Interviewer: The surface this minibinder covers on bacterial carbonic anhydrase takes in a strand near the C-terminus, the tail beyond it and one face of a nearby helix.

The target sequence is: MGVEHHCEAVVVSCIDYRFQGYLKDFLYENLKDKTFDYIGFAGSTKDLDIIMGQIEISVRLHNIKRAVLIHHEDCGAYGAEGSLARHTQDLLKAKTEINEKFPSLNVDLYYLKLDGSFVDISASEPE

The 84-residue starting binder is: GKKKEFALAYDDKGVLRAILLIVIKKDGGDDEDDITVIAKNEKGEELTLEQLSDTALKAILKVKKKDKTLDLLKRKVRKVLRKR

The two are predicted to dock like this:
């Protein structure tokens, strides 16, 4: 008899120790009563090929409906290149690539500030 | 009042720019006059909507996310653009 594995989402964030409490509170509130896979990786989606490989596993094995991608302020993996613009660009690129491969997956994007605020990432679409 | 924060990146003549938008809504407000907007550029400088470029304001209008607070922001942005 096979074991049925299912969860609502995969969550991707950076390993940075300073944000763990904020992440816990945010995920508890935003995925209340749901289960999720979690991927902690330095720079979050910065190394997108690795992250895509892990998301594919969650889609295939756990039938997820959602991906929650989180970058943060003052990310060591980005160093001096870690501007808000760069993090926003990388998150939007990740969403585009994820939706190309998994069109039905709902992708939410956040930028976590040092004060614990979660910024909802949005973009204009080209004409 | 309740606070929501949005960020967007947009192209400005080949330069990638980002803007942080802090939207504070009065309790019970349903109108664009019931929100206060603080914009911050990449240097962290606080700006009003009236101080943003047309390119930045138009980028806000192009965001397709369904969100009540964002809808109010867009109505306020349209008012700013009409006055120019």

How do they meet?

Designer: All structures and outcomes here are computed predictions, not assay results. The binder's first strand pairs with the target's strand through backbone hydrogen bonds to Asp120 and Ser122. Its second strand lies against the target's helix, while its first helix and the following loop reach the target between Asp120 and Glu125. Each variant is compared with the parent sequence, meaning the best design so far.

Interviewer: Does the variant with A7V and V63F bind more tightly or more loosely than the parent sequence?

Designer: More loosely, by prediction. Binder Ala7 rests against target Leu84 within the strand pairing, and loop residue Val63 touches target Ser122. With both enlarged, no reliable binding arrangement emerges. Crowding is plausible, but neither replacement can be blamed alone.

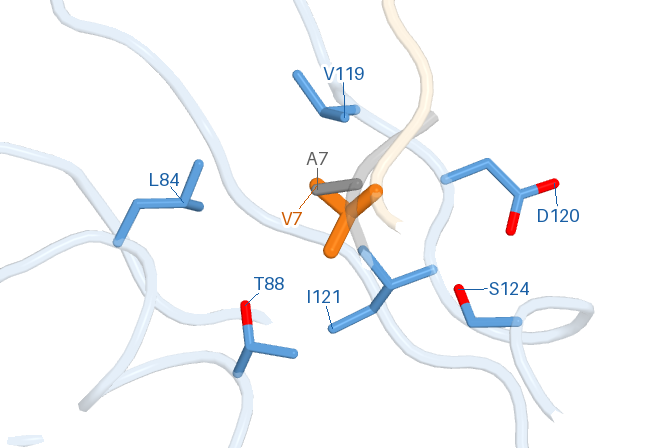
A7V is shown with the old side chain gray, the new one orange, and target Leu84, Thr88, Val119, Asp120, Ile121 and Ser124 blue. In every panel, a dashed line is a polar contact in that particular model; the text goes by what most predictions agree on, which may be fewer bonds.

Interviewer: Do E5P and K65M together reduce affinity?

Designer: Yes, predicted affinity falls sharply. Binder Glu5 and Lys65 form salt bridges with target Lys113 and Asp120, respectively. Both charges go, proline lacks the backbone NH used in strand pairing, and the binder can no longer be placed with confidence. Either replacement could contribute.

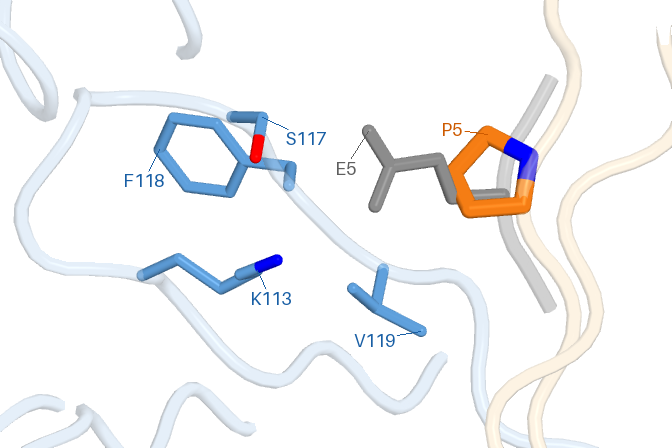
E5P is shown beside target Lys113, Ser117, Phe118 and Val119.

Interviewer: What does E5D do to complex formation?

Designer: It is predicted to disfavor it. Aspartate keeps the charge of binder Glu5 but is a carbon shorter, so it may struggle to reach target Lys113. That remains an inference, since the variant's placement is uncertain.

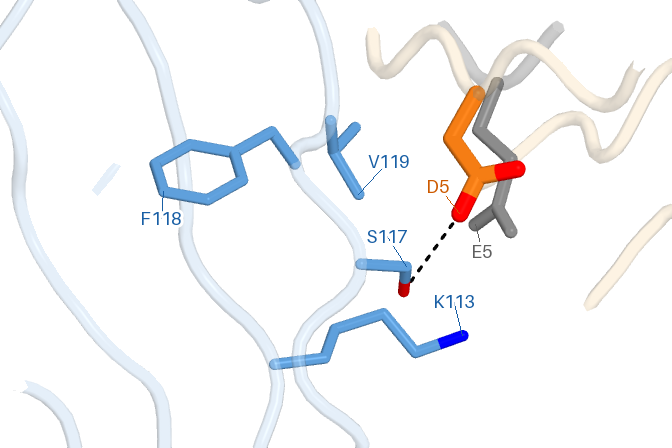
E5D is shown with target Lys113, Ser117, Phe118 and Val119.

Interviewer: Frankly, is A18R bad news for binding?

Designer: Yes, modelled binding suffers. Ala18, on the binder's second strand, sits against target Ala85, whereas arginine only grazes target Thr88. A long, charged side chain seems poorly matched to this patch of helix.

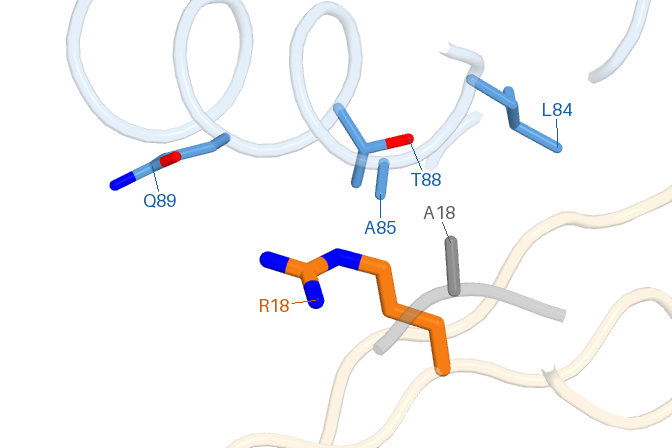
A18R is shown near target Leu84, Ala85, Thr88 and Gln89.

Interviewer: Is K62R predicted to strengthen or weaken binding?

Designer: It is predicted to strengthen it. Lys62, in the binder's first helix, touches target Ser124. Arginine instead lies along target Glu125 and Glu127, hydrogen bonding to the former's backbone and forming a salt bridge with the latter. Its broad, positive guanidinium group probably suits this acidic tail. Although binder Leu8 loses contact with target Ser122, K62R joins the parent sequence.

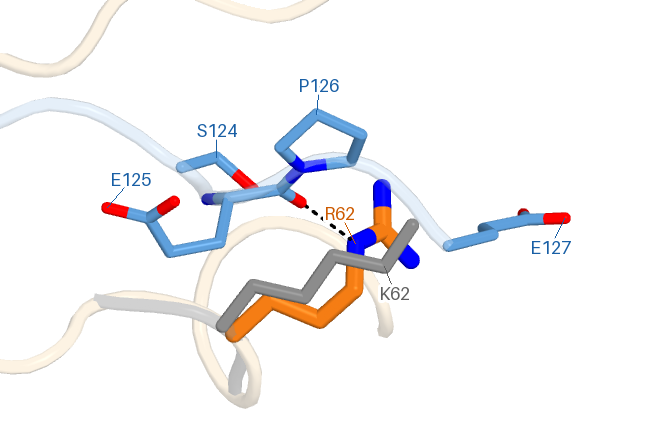
K62R is shown with target Ser124, Glu125, Pro126 and Glu127.

Interviewer: Would you expect tighter or looser binding from A7P with I19Y?

Designer: Much looser, in the prediction, with no dependable arrangement of the complex. Binder Ala7 makes backbone hydrogen bonds to target Asp120 and Ser122, a pairing that proline would probably disrupt. Ile19, on the binder's second strand, has no stable target contact, but tyrosine there could disturb the fold.

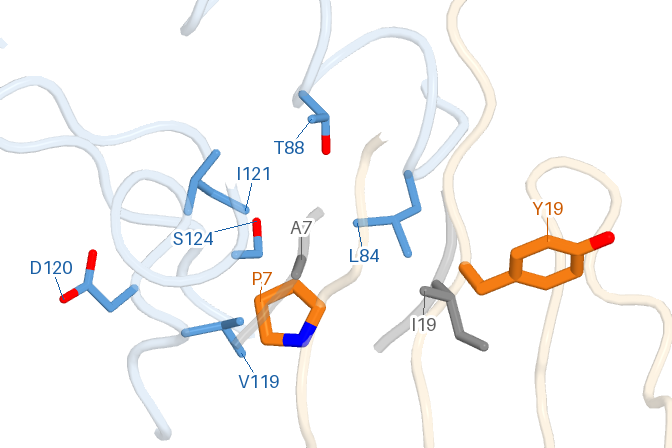
The A7P, I19Y variant is shown near target Leu84, Thr88, Val119, Asp120, Ile121 and Ser124.

Interviewer: Does E5I lower affinity?

Designer: Yes, computed affinity drops. Isoleucine keeps the packing against target Val119 and the backbone bond to Asp120, but gives up the salt bridge to Lys113. Binder Leu8 gains contact with target Ala123 and Ser124, apparently too little to offset the missing polar interaction.

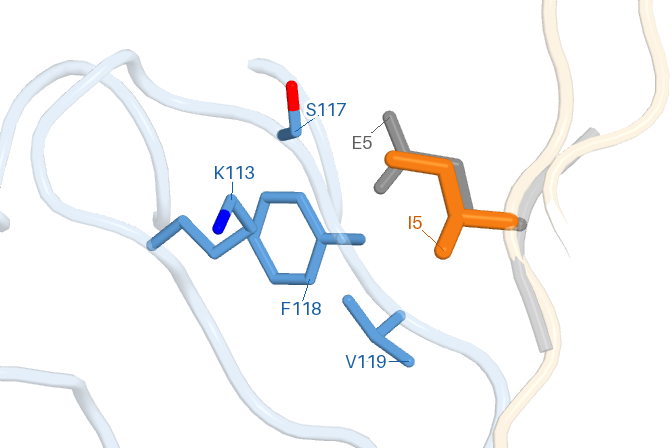
E5I is shown beside target Lys113, Ser117, Phe118 and Val119.

Interviewer: What is the prediction for complex formation with A18V?

Designer: It is predicted to be strongly favored. In the parent sequence, binder Ala18 touches target Leu84 and Ala85; valine meets Ala85 and Thr88. Binder Leu8 also gains target Ala123 and Ser124, and binder Glu42 gains target Ala85. Compact, nonpolar and comfortable in strands, valine plausibly fills a space that arginine cannot use. A18V is carried forward.

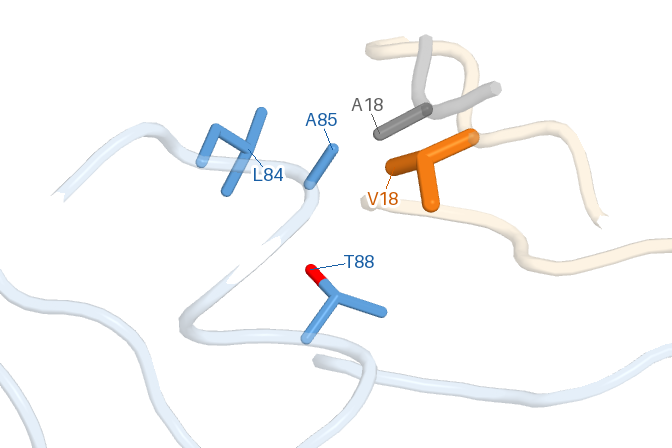
A18V is shown with target Leu84, Ala85 and Thr88.

Interviewer: Is E5Q bad news, then?

Designer: No, it is neutral news for predicted binding. Glutamine trades the salt bridge for hydrogen bonds to target Lys113 and Ser117, keeping the Val119 and Asp120 contacts. Taken with aspartate and isoleucine, this suggests that reach and a polar tip matter more than charge. The parent sequence keeps Glu5.

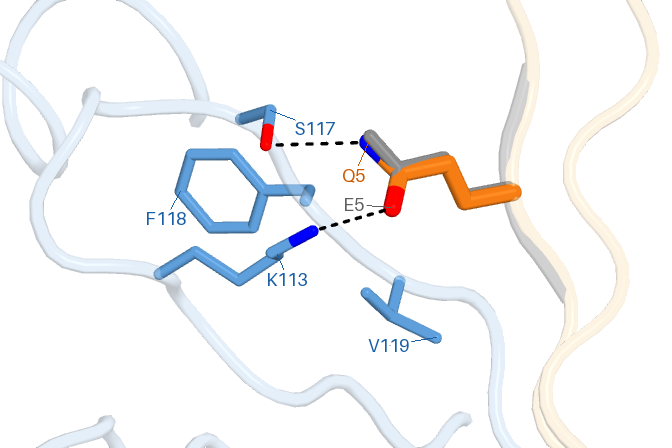
E5Q is shown near target Lys113, Ser117, Phe118 and Val119.

Interviewer: Does L8S with E42Y strengthen or weaken binding?

Designer: The pair is predicted to weaken it greatly. Binder Leu8 touches target Ala123 and Ser124, and loop residue Glu42 touches target Ala85; neither replacement holds a lasting contact. Some contacts form elsewhere, but binder Ala7 and Ala9 lose their backbone bonds to target Ser122. The strand pairing seems to fray, though which replacement causes that is unresolved.

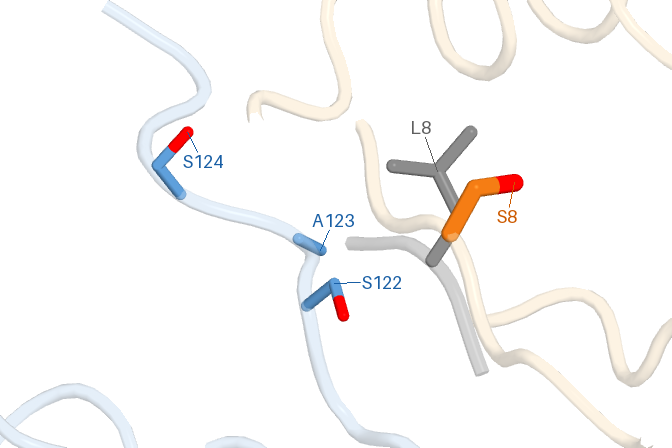
L8S is shown with target Ser122, Ala123 and Ser124.

Interviewer: Does the V63L variant hold the target more tightly or more loosely?

Designer: More loosely, as modelled. Binder Val63 only brushes target Ser122 and Ala123, and leucine adds a faint touch on Ser124. Meanwhile, binder Arg62 loses its backbone-to-backbone bond with target Glu125, so the longer side chain may nudge its neighbor out of position. Binder Asp67 no longer sits close to the like-charged target Asp120, but that apparently fails to compensate.

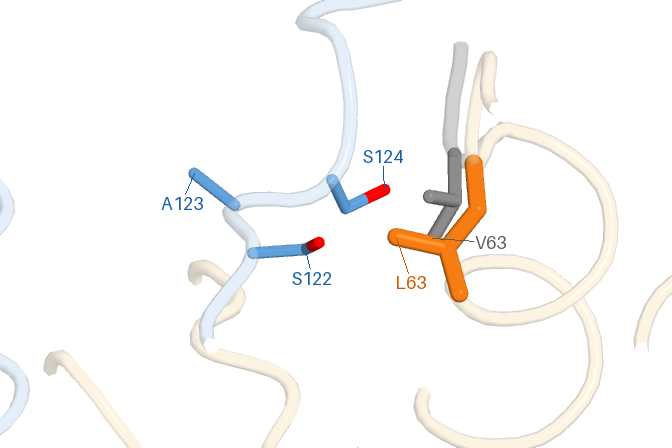
V63L is shown beside target Ser122, Ala123 and Ser124.

Interviewer: Do L8I and A56T reduce affinity?

Designer: No, they raise predicted affinity, and both enter the parent sequence. The contacts do not explain why. Binder Leu8 packs against target Ala123 and Ser124, while isoleucine merely skims Ser122 and Ser124. Position 56, in the binder's first helix, has no consistent target contact either way, and binder Arg62 loses a hydrogen bond to target Ser124. Neither replacement can be credited alone.

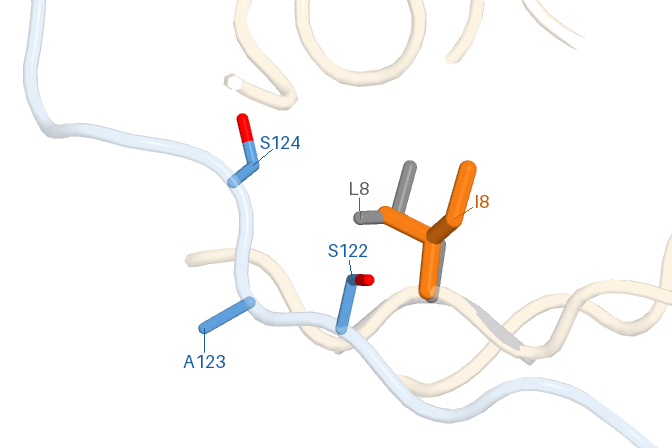
L8I is shown near target Ser122, Ala123 and Ser124.

Interviewer: How should A59I affect complex formation?

Designer: It is predicted to be heavily disfavored. Ala59, in the binder's first helix, hydrogen bonds through its backbone to target Ser124. With isoleucine, the binder finds no convincing position, perhaps because such a close approach leaves no room for a bulky, branched side chain.

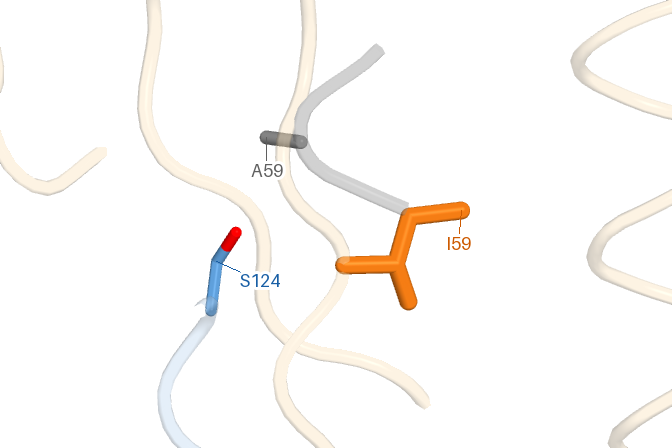
A59I is shown near target Ser124, with the variant laid onto the parent sequence's pose.

Interviewer: Plainly put, does K64R hurt?

Designer: No, predicted binding is about level. Lys64, in the binder's loop, rests against target Glu125, and arginine does the same. Both are long and positive, and they appear interchangeable here. Lys64 stays.

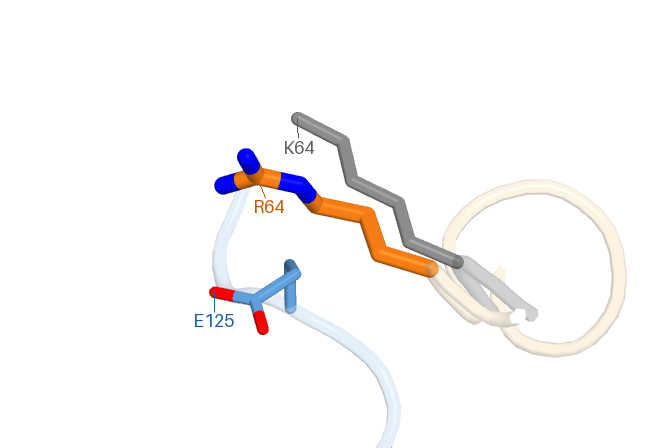
K64R is shown with target Glu125.

Interviewer: Is L16N expected to strengthen or weaken binding?

Designer: Neither; predicted binding stays about the same. Leu16, on the binder's second strand, leans on target Gln89, while the polar asparagine makes no persistent contact. That packing seems to contribute little, and the parent sequence is unchanged.

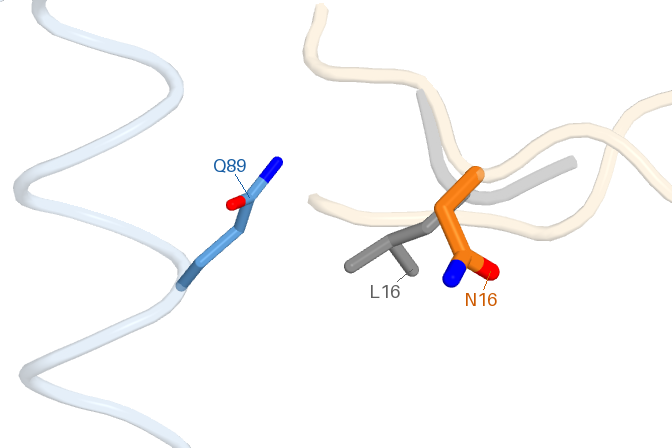
L16N is shown near target Gln89.

Interviewer: Is binding tighter or looser with F6P and K64R together?

Designer: Far looser, according to the prediction. The binder shifts, so position 6 leaves target Asp120 and position 64 leaves target Glu125. Binder Glu5, Ala7 and Val18 also lose their packing against target Val119, Leu84 and Ala85, respectively. Since K64R alone is neutral, proline is the likely cause, probably by distorting the first strand.

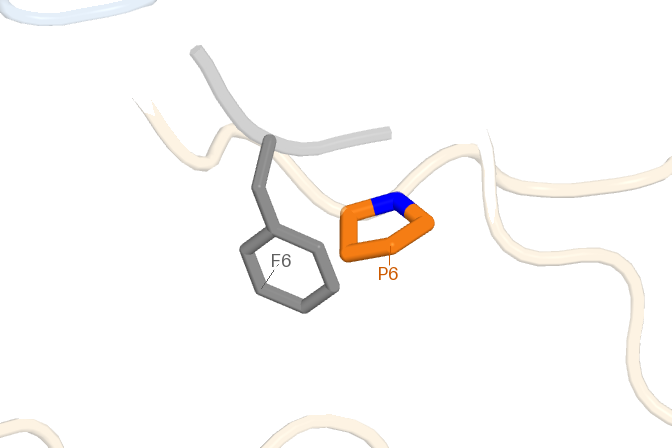
F6P is shown with the old binder laid onto the new pose and no target residue close enough to draw.

Interviewer: Does L16E cost any affinity?

Designer: No, expected affinity remains about as it is. Glutamate makes only glancing contact with target Gln89, where binder Leu16 packs against it. As with asparagine, this points to a tolerant position. Leu16 is retained.

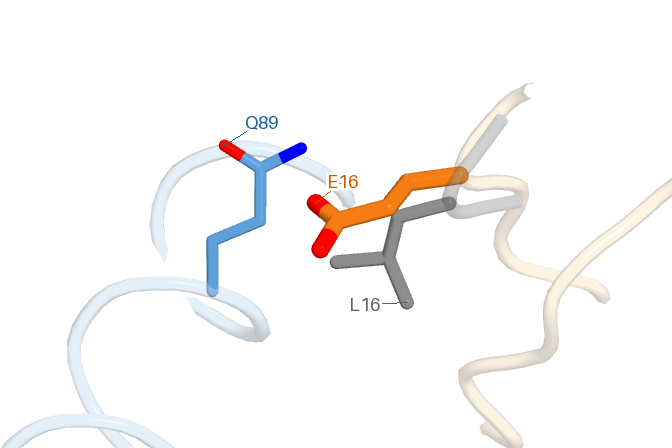
L16E is shown beside target Gln89.

Interviewer: What do you predict for complex formation with F6Y?

Designer: It is predicted to be essentially unaffected. Binder Phe6 lies against target Asp120, and so does tyrosine. The ring is preserved and the added hydroxyl seems to offer nothing further, so Phe6 remains.

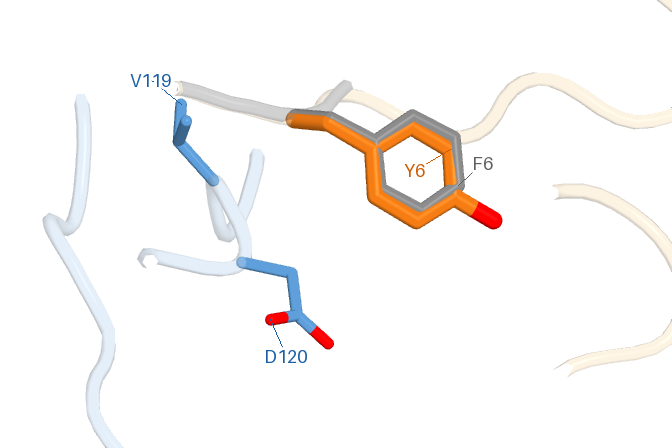
F6Y is shown with target Val119 and Asp120.

Interviewer: Which design comes out best overall?

Designer: The one carrying L8I, A18V, A56T and K62R. Its predicted binding is far better than the starting binder's, and its interface is modelled with confidence.

Its sequence is: GKKKEFAIAYDDKGVLRVILLIVIKKDGGDDEDDITVIAKNEKGEELTLEQLSDTTLKAILRVKKKDKTLDLLKRKVRKVLRKR

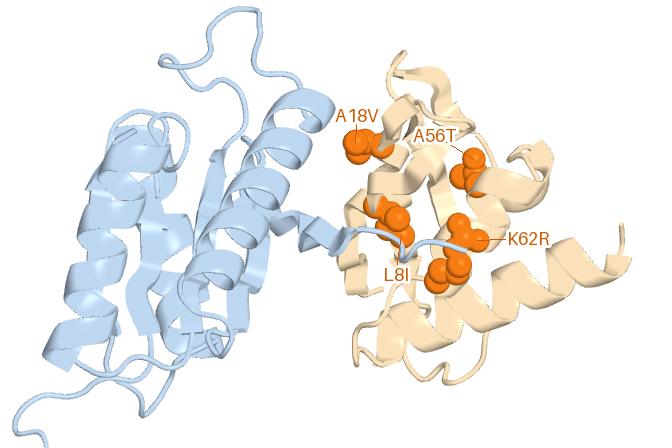
The whole final complex is shown with the target pale blue, the binder pale orange and the side chains that differ from the start as orange spheres.

Interviewer: So what does this target want from a binder?

Designer: The predictions favor an intact strand pairing, with the backbones of binder Glu5, Ala7 and Ala9 bonded to target Asp120, Ser122 and Ser124. Binder position 5 does best with glutamate or glutamine, long and polar enough to engage target Lys113. Against the target's helix, they favor modest nonpolar side chains: Val18 on target Ala85 and Thr88, with Ala7 and Leu20 on target Leu84.

The target's acidic residues are met by positive ones, with binder Arg62 reaching Glu125 and Glu127, lysine or arginine at 64 beside Glu125, and Lys65 bridging to Asp120. Binder position 6 accepts phenylalanine or tyrosine, position 16 tolerates polar replacements, and Ile8 with Thr56 is supported only as a pair.

The predictions argue against proline in the binder's first strand, aspartate or isoleucine at 5, arginine at 18, and serine at 8 combined with tyrosine at 42. Where the binder approaches the target's tail, they favor keeping Ala59 and Val63 free of extra bulk.